The starting design is a 113-residue nanobody, modelled against a DUF4440 domain-containing protein from Candidatus Pelagibacterales.

Target sequence: MSILEKLNKAIMEKDGAAAGELVHDDYKMFSHLKGEYVHMGKAGMVEAVSKGMMSPAKYRILFENDEIGFDHAYVTYQDGNTEALMCCWKFKDGKIIEVETGATKIPK

Starting nanobody: QVQLQESGGGLVQAGGSLRLSCAASGNESLLAVMGWYRQAPGKEREFVAAITSSGNTDYADSVKGRFTISRDNAKNTVYLQMNSLKPEDTAVYYCASVLREYWGQGTQVTVSS

Folding the sequences together gives this model.
């Protein structure tokens, strides 16, 4: 399984520990909406996965190699909102070190 | 499904202290990472501090050593202890669910010289 396939599995299973093993200690997220890095990095990601914040559907990897990956999913959050979420992932030393997210809200 | 209500703002002299509180309600996963942002007149809203439900914290460089974020998970309440306040800390302070961008209505902090 690729690193992105393993990550999606961890998210689906709410396995924050498994997600944390895939993620570099210097991990950071760039928010497309705010145009800045989101604070809390790895710790925030692990907590969100463990708490089941995200429910991905129709997951697709658009491209992946040892340095960079792109994926897409329809993500439903615990507030009931769904977004079409595209992510650009960066890898270092076989771990996820950065993501930039872009999302389109799915109207009801 | 997330409601956030800030309190504890007010007028304080430079060098003084204030403690902000944020009462939160909503789904536990949406409150996994809570934080404080602030917005001064004519400026963009900026990050102040964040805390996970397990207690990990992060701070903006401008407040490190002066501000402390904490939370009481039993009460679903997040606190910001602000010490050694400066006039440049004057802003509306917003409580947030960081990962899903739920915001409170804000509380005014004014630091006079």
């Amino acid at each position: 399984m690729s690193i992105l396939e393993k990550l999606n599995k961890a998210i689906m299973e709410k396995d924050g520990a498994a997600a944390g093993e895939l993620v570099h200690d210097d991990y950071k997220m760039f928010s497309h909406l705010k145009g800045e890095y989101v604070h809390m990095g790895k710790a925030g990601m692990v907590e969100a996965v463990s708490k089941g914040m995200m429910s991905p559907a129709k997951y697709r990897i658009l491209f992946e190699n040892d340095e960079i990956g792109f994926d897409h999913a329809y993500v439903t959050y615990q507030d009931g909102n769904t977004e079409a979420l595209m992510c650009c992932w960066k890898f270092k030393d076989g771990k996820i070190i950065e993501v930039e997210t872009g999302a389109t809200k799915i109207p009801k | 499904q997330v409601q956030l209500q800030e309190s504890g703002g007010g007028l304080v002299q430079a060098g003084g202290s204030l403690r902000l509180s944020c009462a939160a309600s909503g789904n536990e996963s949406l409150l996994a990472v809570m934080g404080w942002y602030r917005q001064a007149p004519g400026k963009e809203r900026e990050f102040v501090a964040a805390i996970t439900s397990s207690g990990n914290t992060d701070y903006a460089d401008s407040v490190k050593g002066r501000f402390t974020i904490s939370r009481d998970n039993a009460k679903n309440t997040v606190y910001l202890q602000m010490n050694s306040l400066k006039p440049e800390d004057t802003a509306v302070y917003y409580c947030a669910s960081v990962l899903r961008e739920y915001w409170g209505q804000g509380t005014q902090v004014t630091v006079s010289s």

Residues are numbered sequentially along each chain, without an antibody numbering scheme. The nanobody's CDR1 lies against the target's Lys51, Met53 and Gln78. CDR2 meets the helix carrying Glu47 and the loop carrying His39 and Met40, while CDR3 reaches Lys34, Met53, Tyr77, Asp79 and Glu83.

Nothing here is measured: all structures and outcomes are computed predictions. Each step tests a mutation on the template, the best design so far.

## Step 1: D58R

Would one expect D58R to bind less well than the template? Yes, weaker binding is expected. The binder's Asp58, in CDR2, hydrogen-bonds to the target's His39 and rests against Met40. With arginine, the complex cannot be modelled reliably. A long, positive side chain probably makes a poor substitute for the acid beside this histidine.

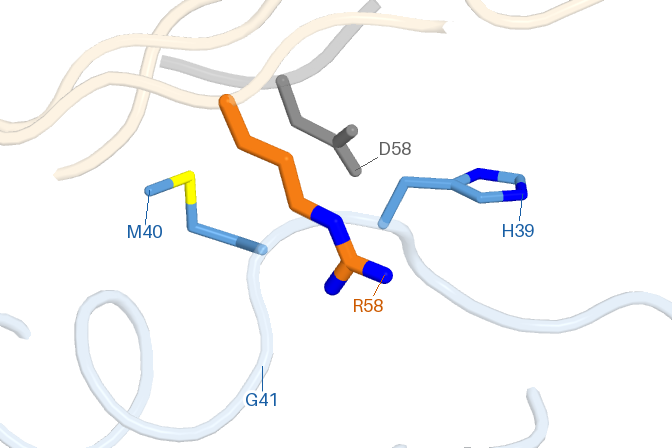
D58R beside the target's His39, Met40 and Gly41, with the old side chain gray, the new one orange and target residues blue. The close-ups each come from a single predicted structure, whose polar contacts are dashed; a bond that most other predictions lack is treated as absent in the text.

## Step 2: D58W

Does D58W bring stronger binding? No, predicted binding weakens. Again no trustworthy arrangement emerges to replace the aspartate's contacts with the target's His39 and Met40. Tryptophan removes the carboxylate and adds a bulky ring, either of which could be responsible.

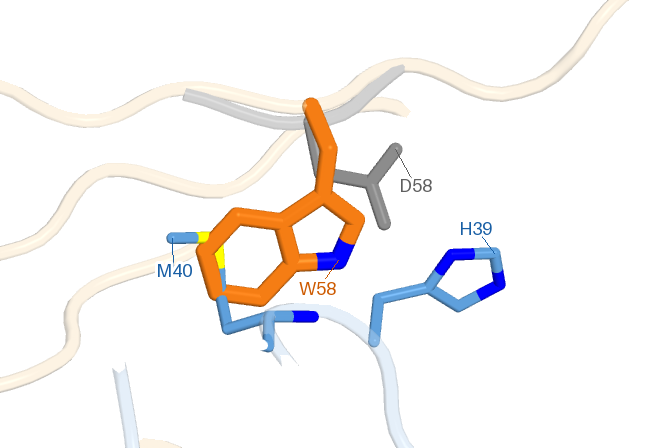
D58W, laid onto the template's pose, near the target's His39 and Met40.

## Step 3: D58E

Would D58E hurt the binder's hold on the target? No, it is predicted to help. Glu58 keeps the hydrogen bond to the target's His39, also packs against that residue, and hydrogen-bonds to the backbone of Met40. The extra methylene seems to give the same acidic group a more useful reach, although the binder's Val33 loses touch with target Gly44. D58E joins the template.

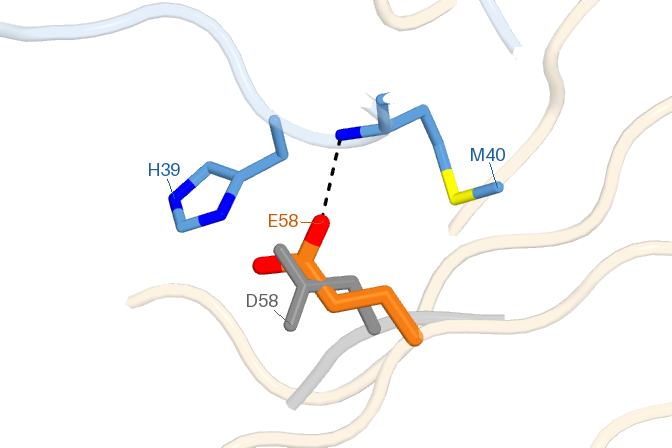
D58E with the target's His39 and Met40.

## Step 4: T52V

What is the outcome of T52V? Binding is predicted to suffer. The binder's Thr52, in CDR2, lies against the target's Ala43 and Glu47. Valine keeps these contacts and adds Met40, and a few others form elsewhere. However, the binder's Ser54 loses a hydrogen bond to target Glu47, and its Glu101 loses a salt bridge to target Lys34. Since the two side chains have similar shapes, threonine's hydroxyl may matter in these polar surroundings.

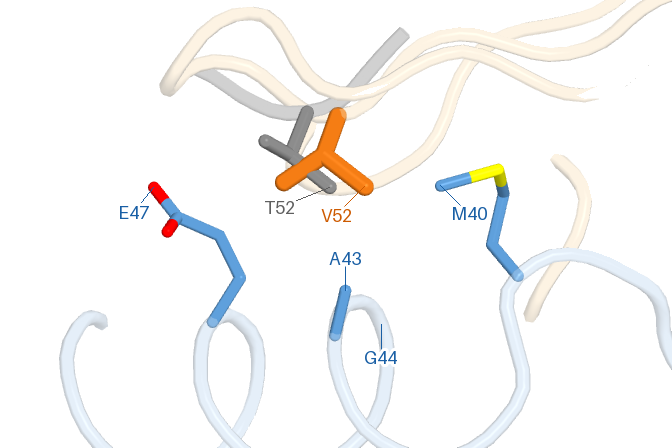
T52V among the target's Met40, Ala43, Gly44 and Glu47.

## Step 5: T52K

What happens to binding with T52K? It is predicted to fall sharply. Where threonine fits against the target's Ala43 and Glu47, lysine yields no dependable model of the complex. Its charge might seem to complement Glu47, but there is probably too little room against the helix.

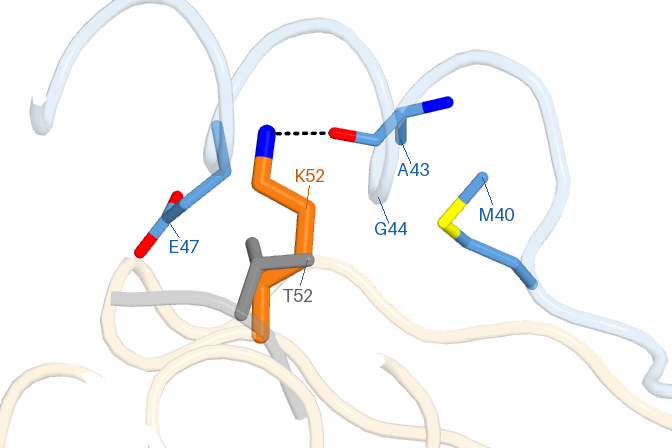
T52K with the target's Met40, Ala43, Gly44 and Glu47.

## Step 6: Y102L

Which binds more tightly, the Y102L variant or the template? The template, by a wide predicted margin. The binder's Tyr102, in CDR3, both hydrogen-bonds to and leans on the target's Asp79, whereas leucine makes no lasting contact. The neighbouring Arg100 and Glu101 also lose their salt bridges to target Asp79 and Lys34. The tyrosine's ring and hydroxyl may therefore help position the whole loop.

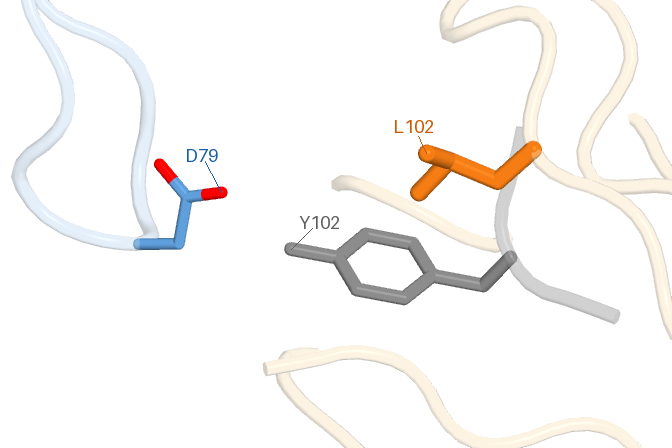
Y102L beside the target's Asp79.

## Step 7: R100Y

Should R100Y bind less well than the template? Yes, a weaker complex is anticipated. The binder's Arg100, in CDR3, lies along the target's Met53 and Tyr77 and forms salt bridges with Asp79 and Glu83. Tyrosine touches Met53 and Asp79 but has no charge to pair with the acids, which likely explains the loss. In CDR1, Asn27 also lets go of target Gln78.

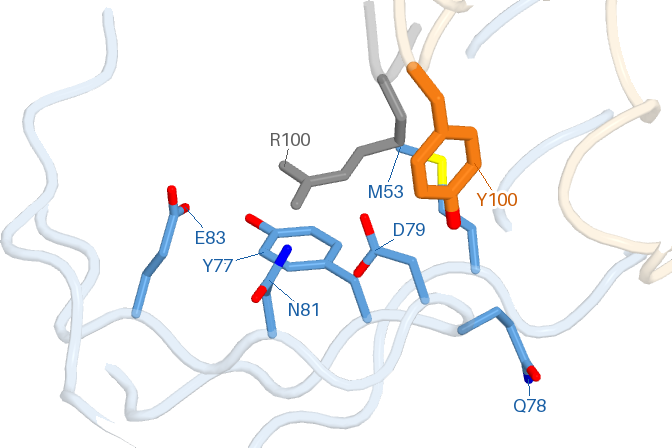
R100Y among the target's Met53, Tyr77, Gln78, Asp79, Asn81 and Glu83.

## Step 8: V98D

Does V98D strengthen binding? No, modelled binding is much weaker. The binder's Val98, in CDR3, only grazes the target's His39, and aspartate only grazes Met40, so direct contacts explain little. Further away, CDR1 shifts: Ser29 gains a hydrogen bond to target Gln78 but leaves Lys51 and Met53. Perhaps the valine supports the binder's loops in a way a charged residue cannot.

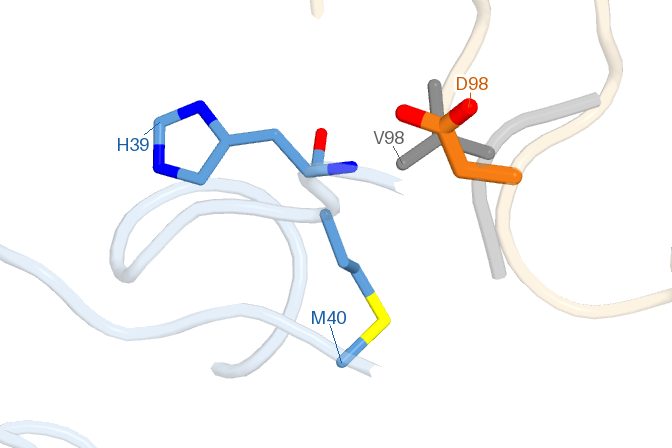
V98D near the target's His39 and Met40, with the earlier binder laid onto the new pose.

## Step 9: R100H

Would R100H hurt binding? Yes, it is predicted to. Histidine retains only the binder arginine's contact with target Met53, giving up Tyr77 and the salt bridges to Asp79 and Glu83. CDR1 loosens too. Shorter and mostly neutral, histidine apparently shares tyrosine's inability to satisfy this acidic patch.

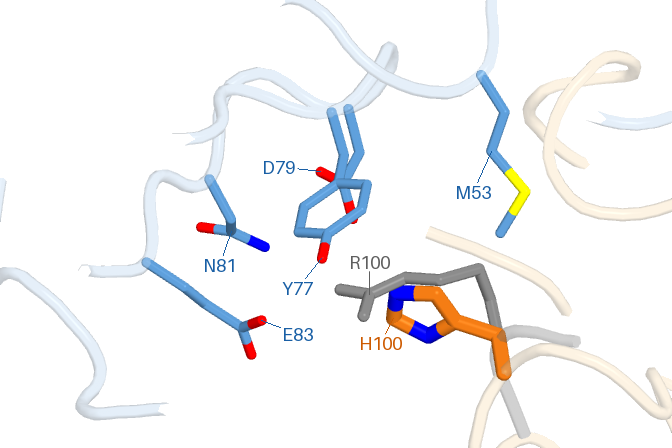
R100H with the target's Met53, Tyr77, Asp79, Asn81 and Glu83.

## Step 10: N56S

How does N56S affect binding? Predicted binding is about unchanged. The binder's Asn56, in CDR2, rests on the target's Ala43, while the smaller serine merely brushes Ala43 and Met40. That contact seems to contribute little, and the template keeps its asparagine.

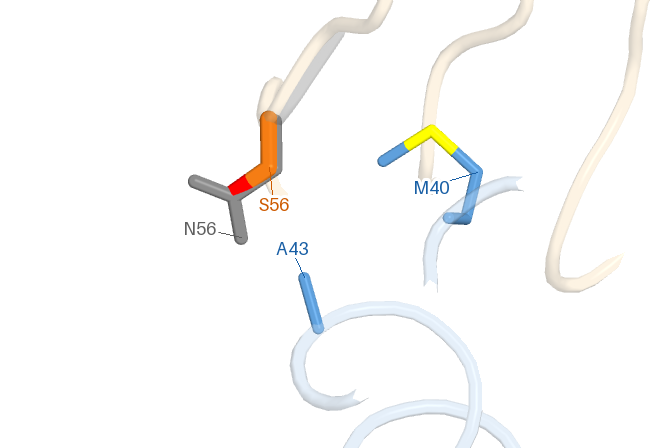
N56S near the target's Met40 and Ala43.

## Step 11: S29A

What happens when S29A is introduced? Predicted binding increases. In the binder's CDR1, alanine sits against the same target residues as serine: Lys51, Met53 and Gln78. The contacts alone do not explain the gain. Plausibly, a methyl group suits the methionine and the lysine's hydrocarbon stem better than a hydroxyl with no bonding partner on the target. S29A is carried forward.

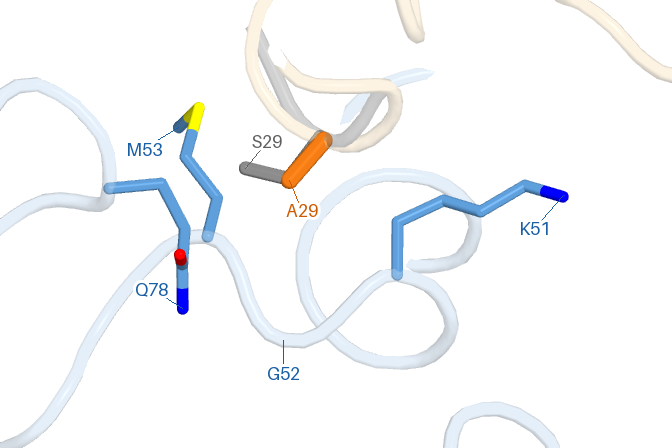
S29A among the target's Lys51, Gly52, Met53 and Gln78.

## Step 12: V33I

Which holds the target more tightly, the V33I variant or the template? The variant, according to the prediction. The binder's Val33, in CDR1, touches target Met40, while isoleucine meets Gly44, where the lack of a side chain leaves room on the helix. The binder's Leu30, Ala32 and Leu99 gain contacts with target Met53, Lys51 and Ala48, respectively, although its Asn27 and Thr52 lose some packing. The added carbon seems to seat the binder more snugly, and V33I enters the template.

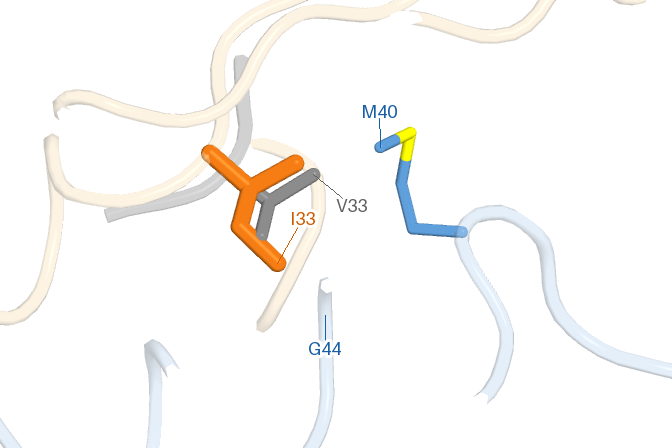
V33I with the target's Met40 and Gly44.

## Step 13: E28I

Would one expect E28I to bind less well? Yes, far weaker binding is expected. The binder's Glu28, in CDR1, lies against the target's Lys51 and forms a salt bridge with it. Isoleucine finds no stable partner, and the adjacent Ala29 slips off target Met53. The charge pair probably secures this end of the loop.

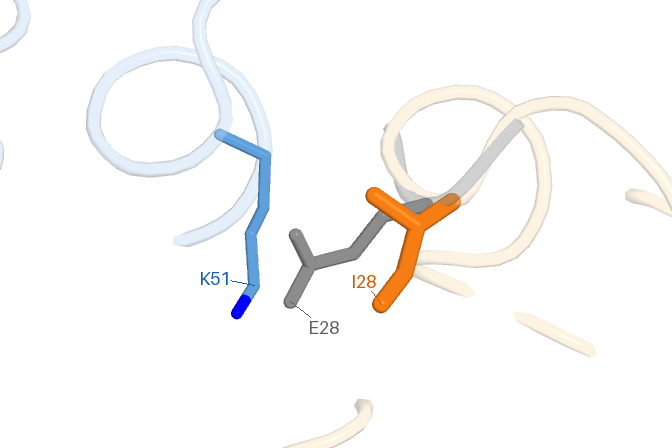
E28I beside the target's Lys51.

## Step 14: T52V

Does T52V strengthen binding now that the template carries Ala29 and Ile33? No, predicted binding again weakens. Valine keeps threonine's contact with target Glu47 and adds Met40, while the binder's Leu99 leaves target Ala48. Ser54 of the binder keeps its hydrogen bonds this time, so the loss seen in step 4 cannot be the whole explanation. A preference for a small polar residue remains plausible.

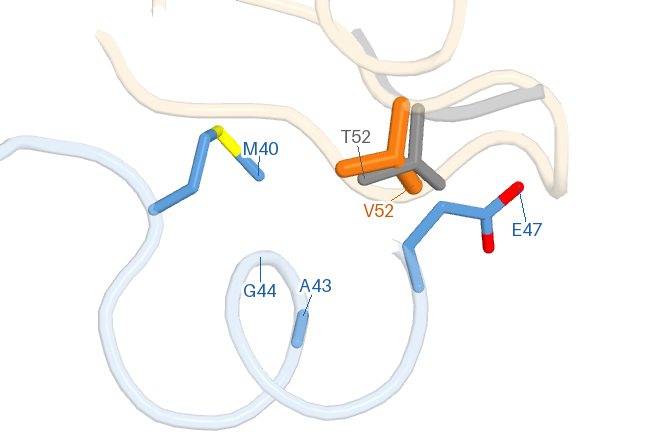
T52V in the updated template, with the target's Met40, Ala43, Gly44 and Glu47.

## Step 15: A29S

Would A29S, which restores the original serine, hurt binding? Yes, the predicted harm is large. Serine keeps alanine's contacts with the target's Lys51 and Gln78 but loses Met53. The binder's Leu30 and Leu99 also lose the contacts with target Met53 and Ala48 that came with V33I. This suggests that the snugger fit depends on a nonpolar residue at position 29.

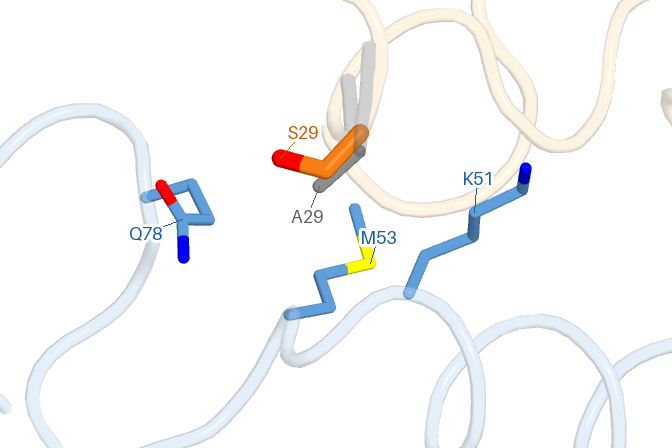
A29S with the target's Lys51, Met53 and Gln78.

## Step 16: R100Y

How does R100Y fare in the current template? Predicted binding is severely impaired. Tyrosine preserves the binder arginine's packing against target Met53 and Tyr77, but the salt bridges to Asp79 and Glu83 vanish. In CDR1, Asn27 loses its hydrogen bond to target Gln78, and Glu28 its salt bridge to target Lys51. Packing alone appears unable to replace the positive charge.

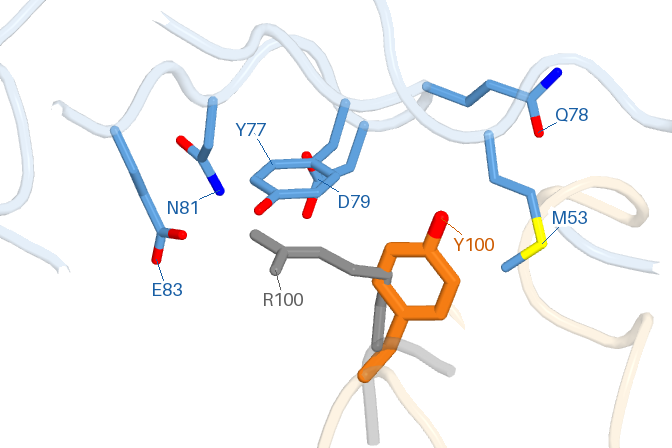
R100Y in the updated template, with the target's Met53, Tyr77, Gln78, Asp79, Asn81 and Glu83.

## Step 17: L30Y

What does L30Y do to binding? Predicted binding drops steeply. The binder's Leu30, in CDR1, nestles against the target's Met53, Gln78 and Asp79. With tyrosine, no reliable placement of the binder emerges, so the cause is uncertain. The longer, rigid ring may simply not fit.

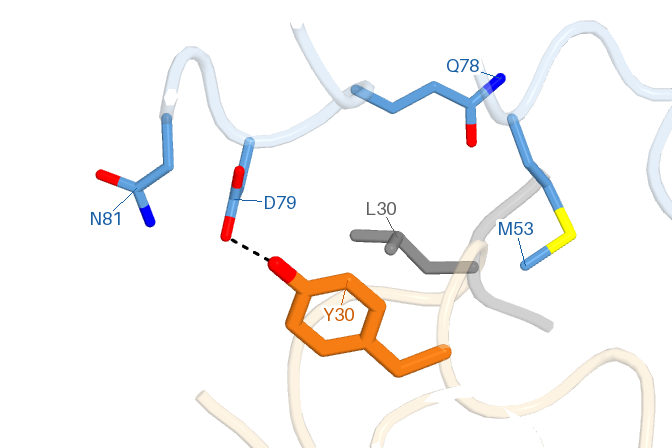
L30Y among the target's Met53, Gln78, Asp79 and Asn81.

## The resulting design

The best design combines D58E, S29A and V33I. It is predicted to bind far better than the starting nanobody, and its interface is modelled with confidence.

Final nanobody: QVQLQESGGGLVQAGGSLRLSCAASGNEALLAIMGWYRQAPGKEREFVAAITSSGNTEYADSVKGRFTISRDNAKNTVYLQMNSLKPEDTAVYYCASVLREYWGQGTQVTVSS

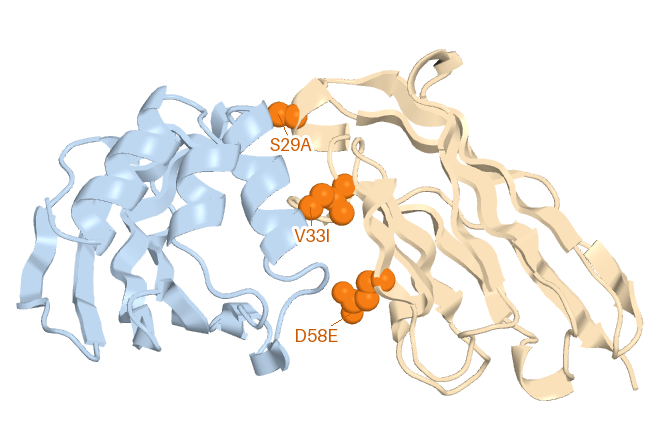
The whole final complex, with the target pale blue, the binder pale orange and the side chains that differ from the start as orange spheres.

## What this target wants

The predictions favor matched charges and polar partners. On the binder, that means glutamate at 28 for the target's Lys51, arginine at 100 for Asp79 and Glu83, tyrosine at 102 for Asp79, and glutamate at 58 for His39 and the Met40 backbone. The binder's Ser53 and Ser54 hydrogen-bond to target Glu47, and its Glu101 pairs with target Lys34, though none of these is tested by mutation.

The predictions also favor closely fitted nonpolar side chains: alanine at 29 and leucine at 30 against the target's Met53, and isoleucine at 33 over its Gly44. Threonine is preferred at binder position 52 and valine at 98, while 56 accepts asparagine or serine.

They argue against large replacements at binder positions 30, 52 and 58, removing the charge at 28 or 100, leucine at 102, aspartate at 98, and serine at 29. Even a single hydroxyl or methylene can change the predicted binding.